The starting design was a 124-residue nanobody directed at the C-terminal domain of a bacterial YjdM protein.

Target: MWKDAHGNVLQDGDTVTLIKDLKVKGSSSVLKVGTKVKNIRLVEGDHDIDCRIDGFGSMQLKSEFVKKV

Starting nanobody: QVQLVESGGGLVQAGDSLRLACAASGITDSIEYMGWFRQAPGKEREYIARILRSTGNTYYADSVKGRYTISRDNAKNTAYLQMNSLKPEDTANYYCAAENPYVYPSGGSPFDYWGQGTQVTVSS

Modelled complex:
């Protein structure tokens, strides 16, 4: 069961926002707190969320760095 | 600059328990997750557990779920792996890993820091 930073249950297709600035690994870019990420896909393994982010493409992150909108 | 040092490995018999520790030192305030991998001879490295330092939330691979427990002591910058009901197939080199908070490209890895490993050998 995947939960956001506040304990809310996440589901495929949800929209979330970042709760902190996250560095894009391998880049000088930073995604700012409050950045929206739509239509997430939840996965098992060493990350929780597959998503697409405009300007960056297919990306991965942990569910504990987001909150459900 | 983070160094990770594992300890607690050794030779035990099937059915025994063992507790591994991973102590982090250096500039540790950006570390959000600590986790464990293992690699048996001739096999690929297997991700087995992680813990979020701020909340204590955990993840376990199916291969160890119910038998292993990860925990942390943030005051000591240390993660622990309690391994119960050990089997010969748990024999492996166990590696601690740590990660900064990233978003990262699909197919990439979040882990920045690795320990040298500690050997666990389970005899039948």
């Amino acid at each position: 069961m995947w939960k956001d930073a506040h304990g809310n249950v996440l589901q495929d297709g949800d929209t979330v926002t970042l709760i902190k600035d996250l560095k894009v690994k391998g880049s000088s870019s930073v995604l700012k707190v409050g950045t929206k990420v739509k239509n997430i896909r939840l996965v098992e393994g060493d990350h929780d969320i597959d998503c697409r982010i405009d300007g960056f493409g297919s990306m991965q992150l942990k569910s504990e760095f987001v909150k459900k909108v | 600059q983070v160094q990770l040092v594992e300890s607690g490995g050794g030779l035990v018999q099937a059915g025994d328990s063992l507790r591994l520790a991973c102590a982090a030192s250096g500039i540790t305030d950006s570390i959000e997750y600590m986790g464990w991998f293992r690699q048996a001879p001739g096999k690929e490295r297997e991700y087995i557990a992680r813990i979020l330092r701020s909340t204590g939330n955990t993840y376990y691979a199916d291969s160890v779920k119910g038998r292993y427990t990860i925990s942390r002591d943030n005051a000591k910058n240390t993660a622990y792996l309690q391994m119960n009901s050990l089997k010969p197939e748990d024999t492996a080199n166990y590696y601690c890993a740590a990660e900064n908070p990233y978003v990262y490209p699909s197919g990439g890895s979040p882990f920045d820091y690795w320990g040298q490993g500690t050997q666990v050998t389970v005899s039948s």

Residues are numbered sequentially along each chain, without an antibody numbering scheme. All structures and changes in binding were computed, and none was confirmed by measurement.

The binder's CDR3 lay against the target, pairing its backbone with Lys23, Lys25, Ser58 and Gln60 and setting Val103 among the target's Val24, Leu31, Met59 and Leu61. Around it, the binder's Glu32, Glu99 and Asp112 formed salt bridges to the target's Lys20, Lys62 and Lys25, respectively, while CDR2 reached Gly45, Asp48 and Glu64. Each mutant was compared with the best design so far, the parent sequence.

## S106R

For the S106R mutant, the predicted strength of binding was essentially unchanged. In CDR3, arginine gained a salt bridge to the target's Asp50 but gave up serine's side-chain hydrogen bond to the Ser58 backbone, perhaps an even trade. The parent sequence stayed.

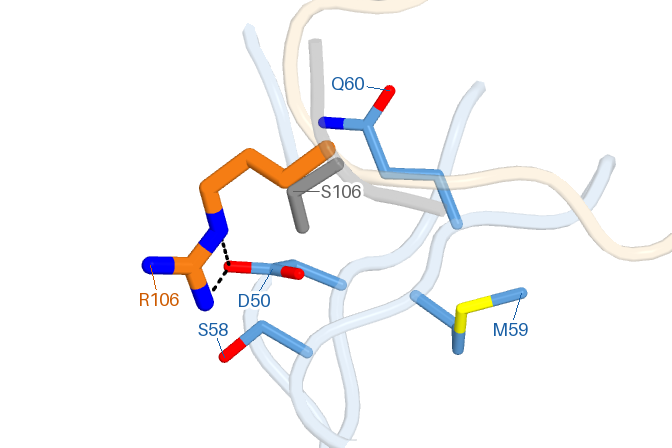
S106R beside the target's Asp50, Ser58 and Gln60, with the old side chain gray, the new one orange and target residues blue. Here and below, any dashes link polar atoms that lie close in one sampled model; the text goes by what most predictions agree on, which may be fewer bonds.

## Y102R+P105R+F111N

This mutant's engagement with the target likely faded, and it was dropped. In CDR3, Tyr102 had rested on the target's Lys23 and Lys25, Pro105 had lain against Met59, and Phe111 had grazed Lys25 and Asp46. The mutant could not be placed reliably, so its contacts were unknown and no single mutation could be blamed.

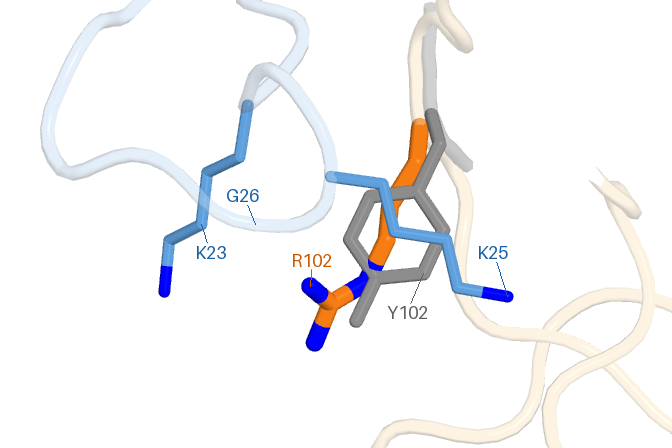
Y102R with the target's Lys23, Lys25 and Gly26.

## D112N

D112N presumably made the binder inferior to the parent sequence, and was set aside. Asparagine lacks the charge with which Asp112, in CDR3, had paired with the target's Lys25. That is a plausible cause, although the model gave no trustworthy arrangement in which to check it.

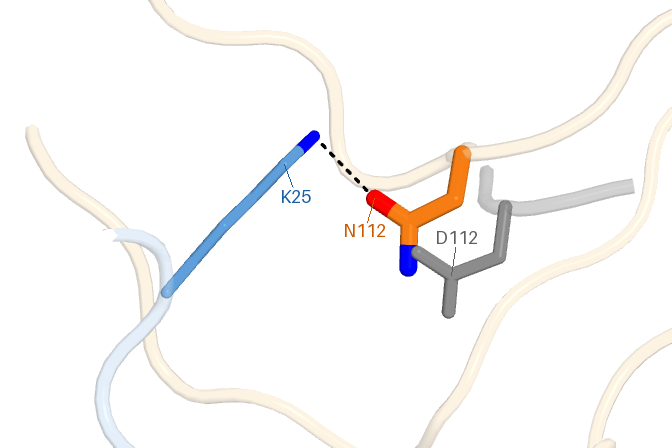
D112N with the target's Lys25.

## F111Y

With F111Y in place, predicted binding was stronger. Phenylalanine had only brushed the target, whereas tyrosine settled against its Asp46 and hydrogen-bonded to it. The added hydroxyl probably gave a ring at a polar edge a useful partner. This mutant became the parent sequence.

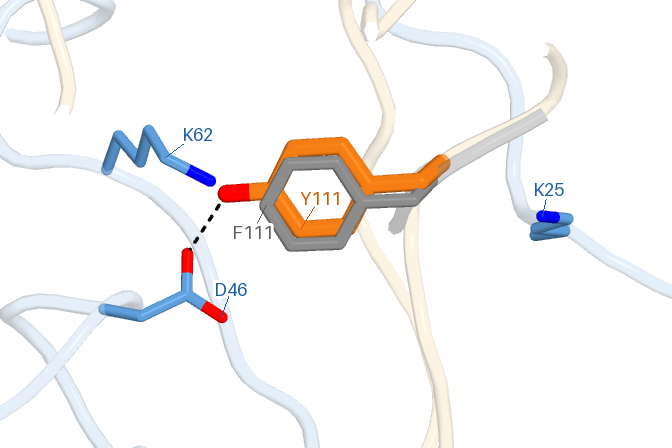
F111Y near the target's Lys25, Asp46 and Lys62.

## Y59K+V103I

Carrying Y59K+V103I, the binder was expected to bind much more strongly. In CDR2, Tyr59 had leaned on the target's Glu64; lysine instead formed a salt bridge to Asp48 and a hydrogen bond to the Gly45 backbone. Ile103 kept valine's contacts and also reached the target's Leu22 and Ile53, apparently filling the hydrophobic pocket better. Their separate contributions were unknown, and both were carried forward.

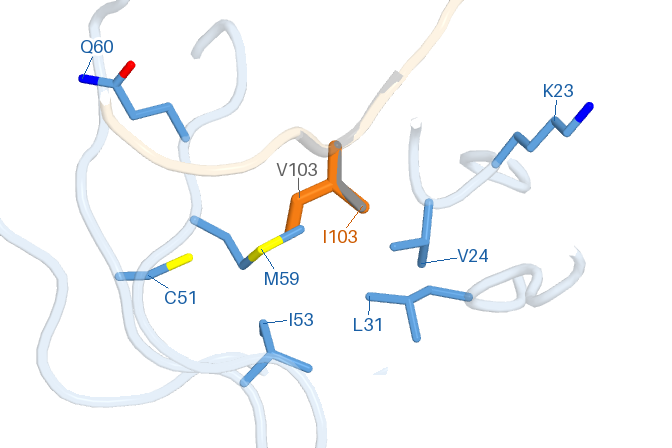
V103I among the target's Val24, Leu31, Ile53 and Met59.

## G108E+Y111W

For G108E+Y111W, computed binding strength fell. Position 108 in CDR3 remained peripheral, skimming the target's Gln60 instead of His47. Trp111 still hydrogen-bonded to the target's Asp46 but no longer packed against it. The parent sequence's links from binder Arg50 to Asp46 and Tyr104 to His47 also disappeared, so either mutation may have disturbed this corner. Neither was kept.

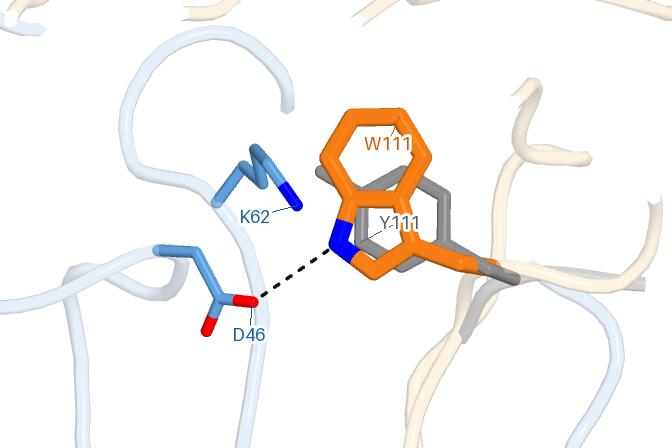
Y111W with the target's Asp46 and Lys62.

## P110G

The P110G mutant's hold on the target likely weakened sharply, and it was discarded. Pro110 had made only glancing contact with the target, yet with glycine there, the binder's Tyr104 lost His47 and Ser106 lost a hydrogen bond to the Met59 backbone. Proline's rigid ring probably helped hold CDR3 in shape.

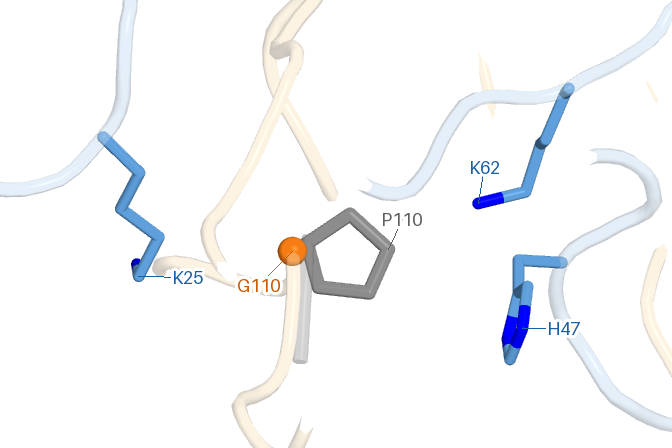
P110G near the target's Lys25, His47 and Lys62.

## E99D+S106R+G108Q

These three CDR3 mutations presumably made the binder superior to the parent sequence, and all were carried forward. The shorter Asp99 lost glutamate's salt bridge to the target's Lys62. Arg106 gave up serine's hydrogen bonds and merely lay against Gln60, with no bridge to Asp50 this time, while Gln108 hardly met the target. The contacts did not explain the gain.

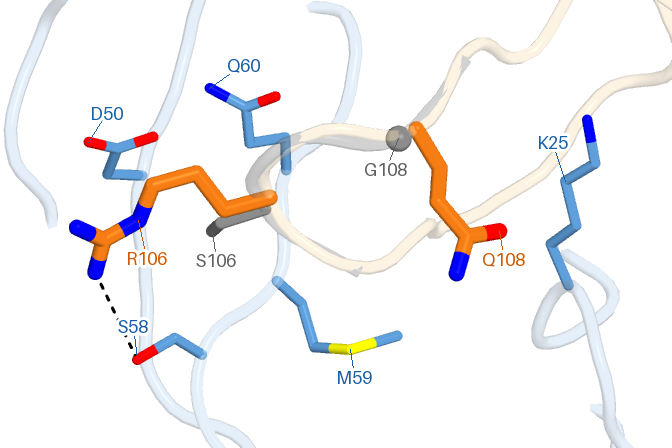
S106R and G108Q near the target's Lys25, Asp50, Ser58 and Gln60.

## R106T+P110H

With R106T+P110H in place, modelled binding was far weaker, so the parent sequence stood. Thr106 traded packing on the target's Gln60 for hydrogen bonds to Ser58, and His110 reached Gln60 and Lys62 with new ones. However, the binder's Glu32 lost its bridge to Lys20 and Tyr33 its bond to Glu64. As with P110G, removing proline may have reshaped the loop, though threonine could have contributed.

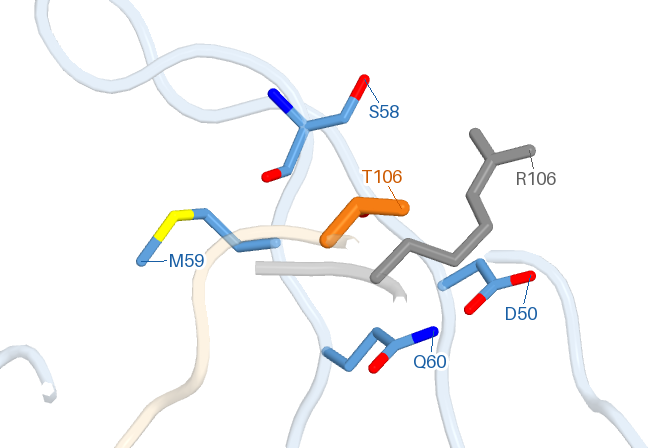
R106T beside the target's Asp50, Ser58 and Gln60.

## Y104W

Given Y104W, the binder was predicted to bind much less strongly, and the mutation was rejected. Tyr104 in CDR3 had packed against and hydrogen-bonded to the target's His47. Tryptophan abandoned it and spread across Asp48, Leu61 and Lys62, while the binder's Arg50 and Lys59 both lost their salt bridges to Asp48. The larger ring seemed to crowd out that charged network.

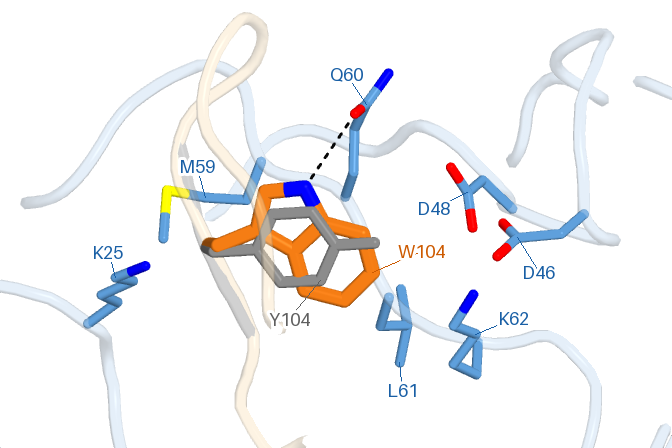
Y104W among the target's Lys25, Asp48, Gln60, Leu61 and Lys62.

## Y102L+Y111W

For Y102L+Y111W, predicted binding strength dropped steeply, and neither mutation was retained. Leu102 made only faint contacts where tyrosine had lain on the target's Lys23 and Lys25. Trp111 again kept a hydrogen bond to Asp46 without the packing, and the binder's Arg50 again lost that aspartate. Both positions may have fitted less well.

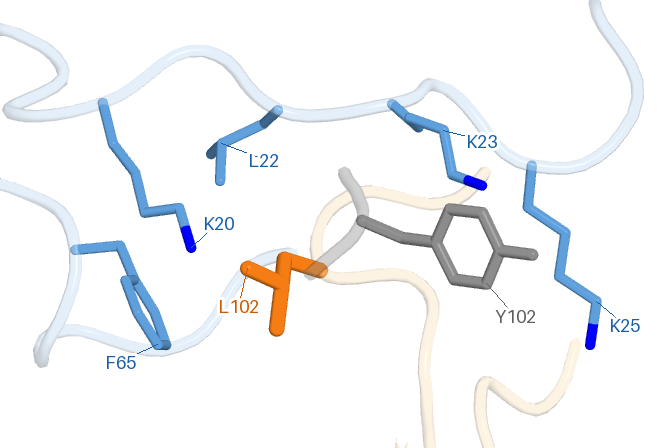
Y102L near the target's Leu22, Lys23, Lys25 and Phe65.

## L52S+K59Y

This CDR2 mutant's engagement likely fell away markedly, leaving the parent sequence in place. Ser52 scarcely reached the target's Glu64, which leucine had covered, and the binder's Asn57 lost its hydrogen bond there. Restoring Tyr59 exchanged lysine's links to Gly45 and Asp48 for a hydrogen bond to Ser63, probably a poor bargain on an acidic surface.

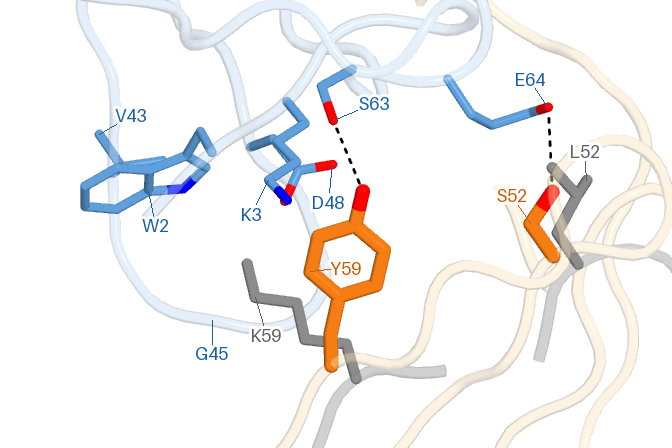
L52S and K59Y near the target's Gly45, Asp48, Ser63 and Glu64.

## Y33A

Y33A presumably left the binder far inferior to the parent sequence, and was not kept. In CDR1, Tyr33 had covered the target's Lys62 and Phe65 and hydrogen-bonded to Glu64; alanine reached only Lys62. The binder's Glu32 and Arg50 each lost a salt bridge too, suggesting that the ring also steadied its surroundings.

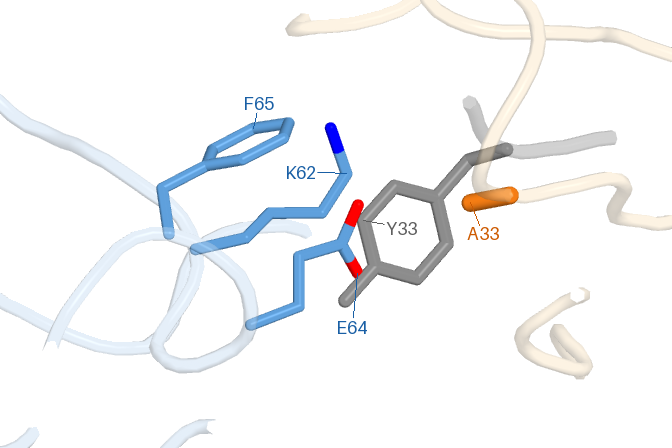
Y33A with the target's Lys62, Glu64 and Phe65.

## Y102R+R106H

With Y102R+R106H in place, computed binding was much weaker, and the pair was dropped. His106 kept the contact with the target's Gln60 and added backbone pairing with Ser58. Arg102 lost tyrosine's close fit on Lys23 and Lys25, and the binder's Pro101 lost its backbone bond to Lys23. Positive charge beside two lysines was the likelier problem, but was not isolated here.

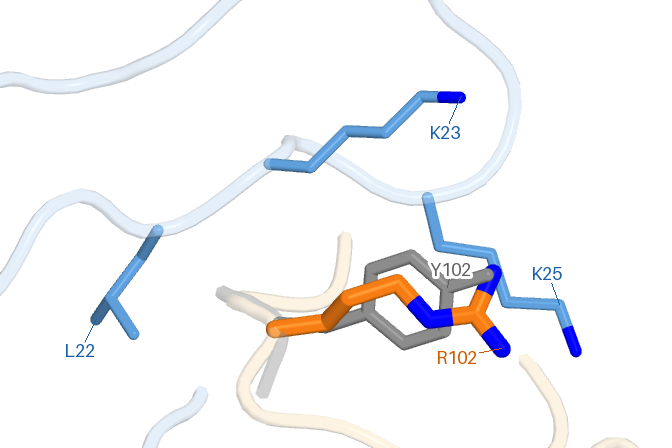
Y102R near the target's Leu22, Lys23 and Lys25.

## Y102K

Bearing Y102K alone, the binder was expected to bind far less strongly, so the parent sequence remained. Lysine lay against the target's Lys23 and Lys25 just as tyrosine had, so the contacts offered no explanation. Like charges may have repelled, and since leucine had also appeared in a poor mutant, the flat ring itself probably mattered.

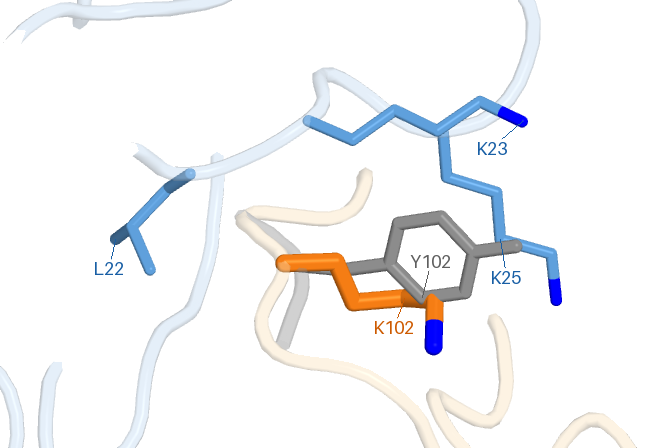
Y102K near the target's Leu22, Lys23 and Lys25.

## L52I+K59Y+R106F

For L52I+K59Y+R106F, modelled binding strength declined greatly, and the mutant was discarded. Ile52 still met the target's Glu64, and Phe106 kept Gln60 while pairing its backbone with Ser58. Tyr59 again forfeited Gly45 and Asp48, and the binder's Tyr33 and Asn57 lost their hydrogen bonds to Glu64. Losing Lys59 was a recurring suspect, though position 52 changed alongside it both times.

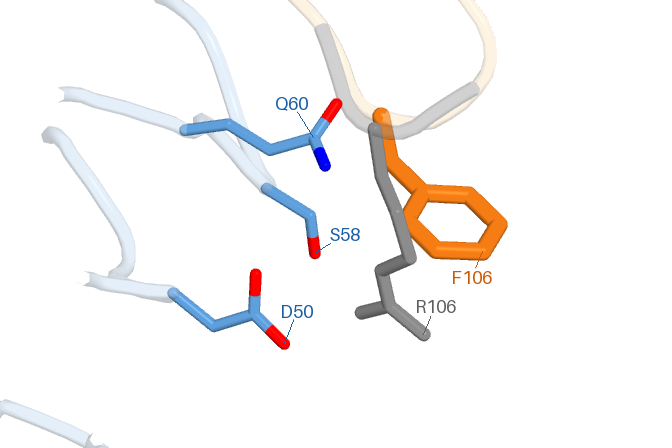
R106F beside the target's Asp50, Ser58 and Gln60.

## What this target wants from a binder

The best design overall carried Y59K+E99D+V103I+S106R+G108Q+F111Y. It was predicted to bind far better than the starting nanobody, with a confidently modelled interface.

Final nanobody: QVQLVESGGGLVQAGDSLRLACAASGITDSIEYMGWFRQAPGKEREYIARILRSTGNTKYADSVKGRYTISRDNAKNTAYLQMNSLKPEDTANYYCAADNPYIYPRGQSPYDYWGQGTQVTVSS

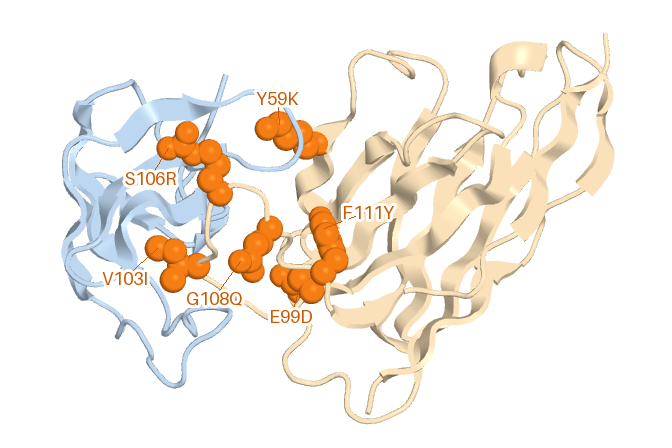
The final complex, with the target pale blue, the binder pale orange and side chains that differ from the start as orange spheres.

The predictions favored a CDR3 that paired its backbone with the target and placed a branched hydrophobic side chain at 103, with isoleucine reaching more of the pocket. They favored tyrosine at four binder positions: 33 against the target's Lys62, Glu64 and Phe65; 102 across Lys23 and Lys25; 104 at His47; and 111 at Asp46. Complementary charge completed the interface, with the binder's Arg50 and Lys59 facing the target's Asp46 and Asp48 patch, Glu32 facing Lys20, and Asp112 facing Lys25. The roles of binder positions 99, 106 and 108 remained unclear.

The predictions argued against positive charge at 102, tryptophan at 104 and possibly 111, trimming Tyr33, neutralizing Asp112, or replacing Pro110. New local contacts tended not to help when they came at the cost of established ones elsewhere.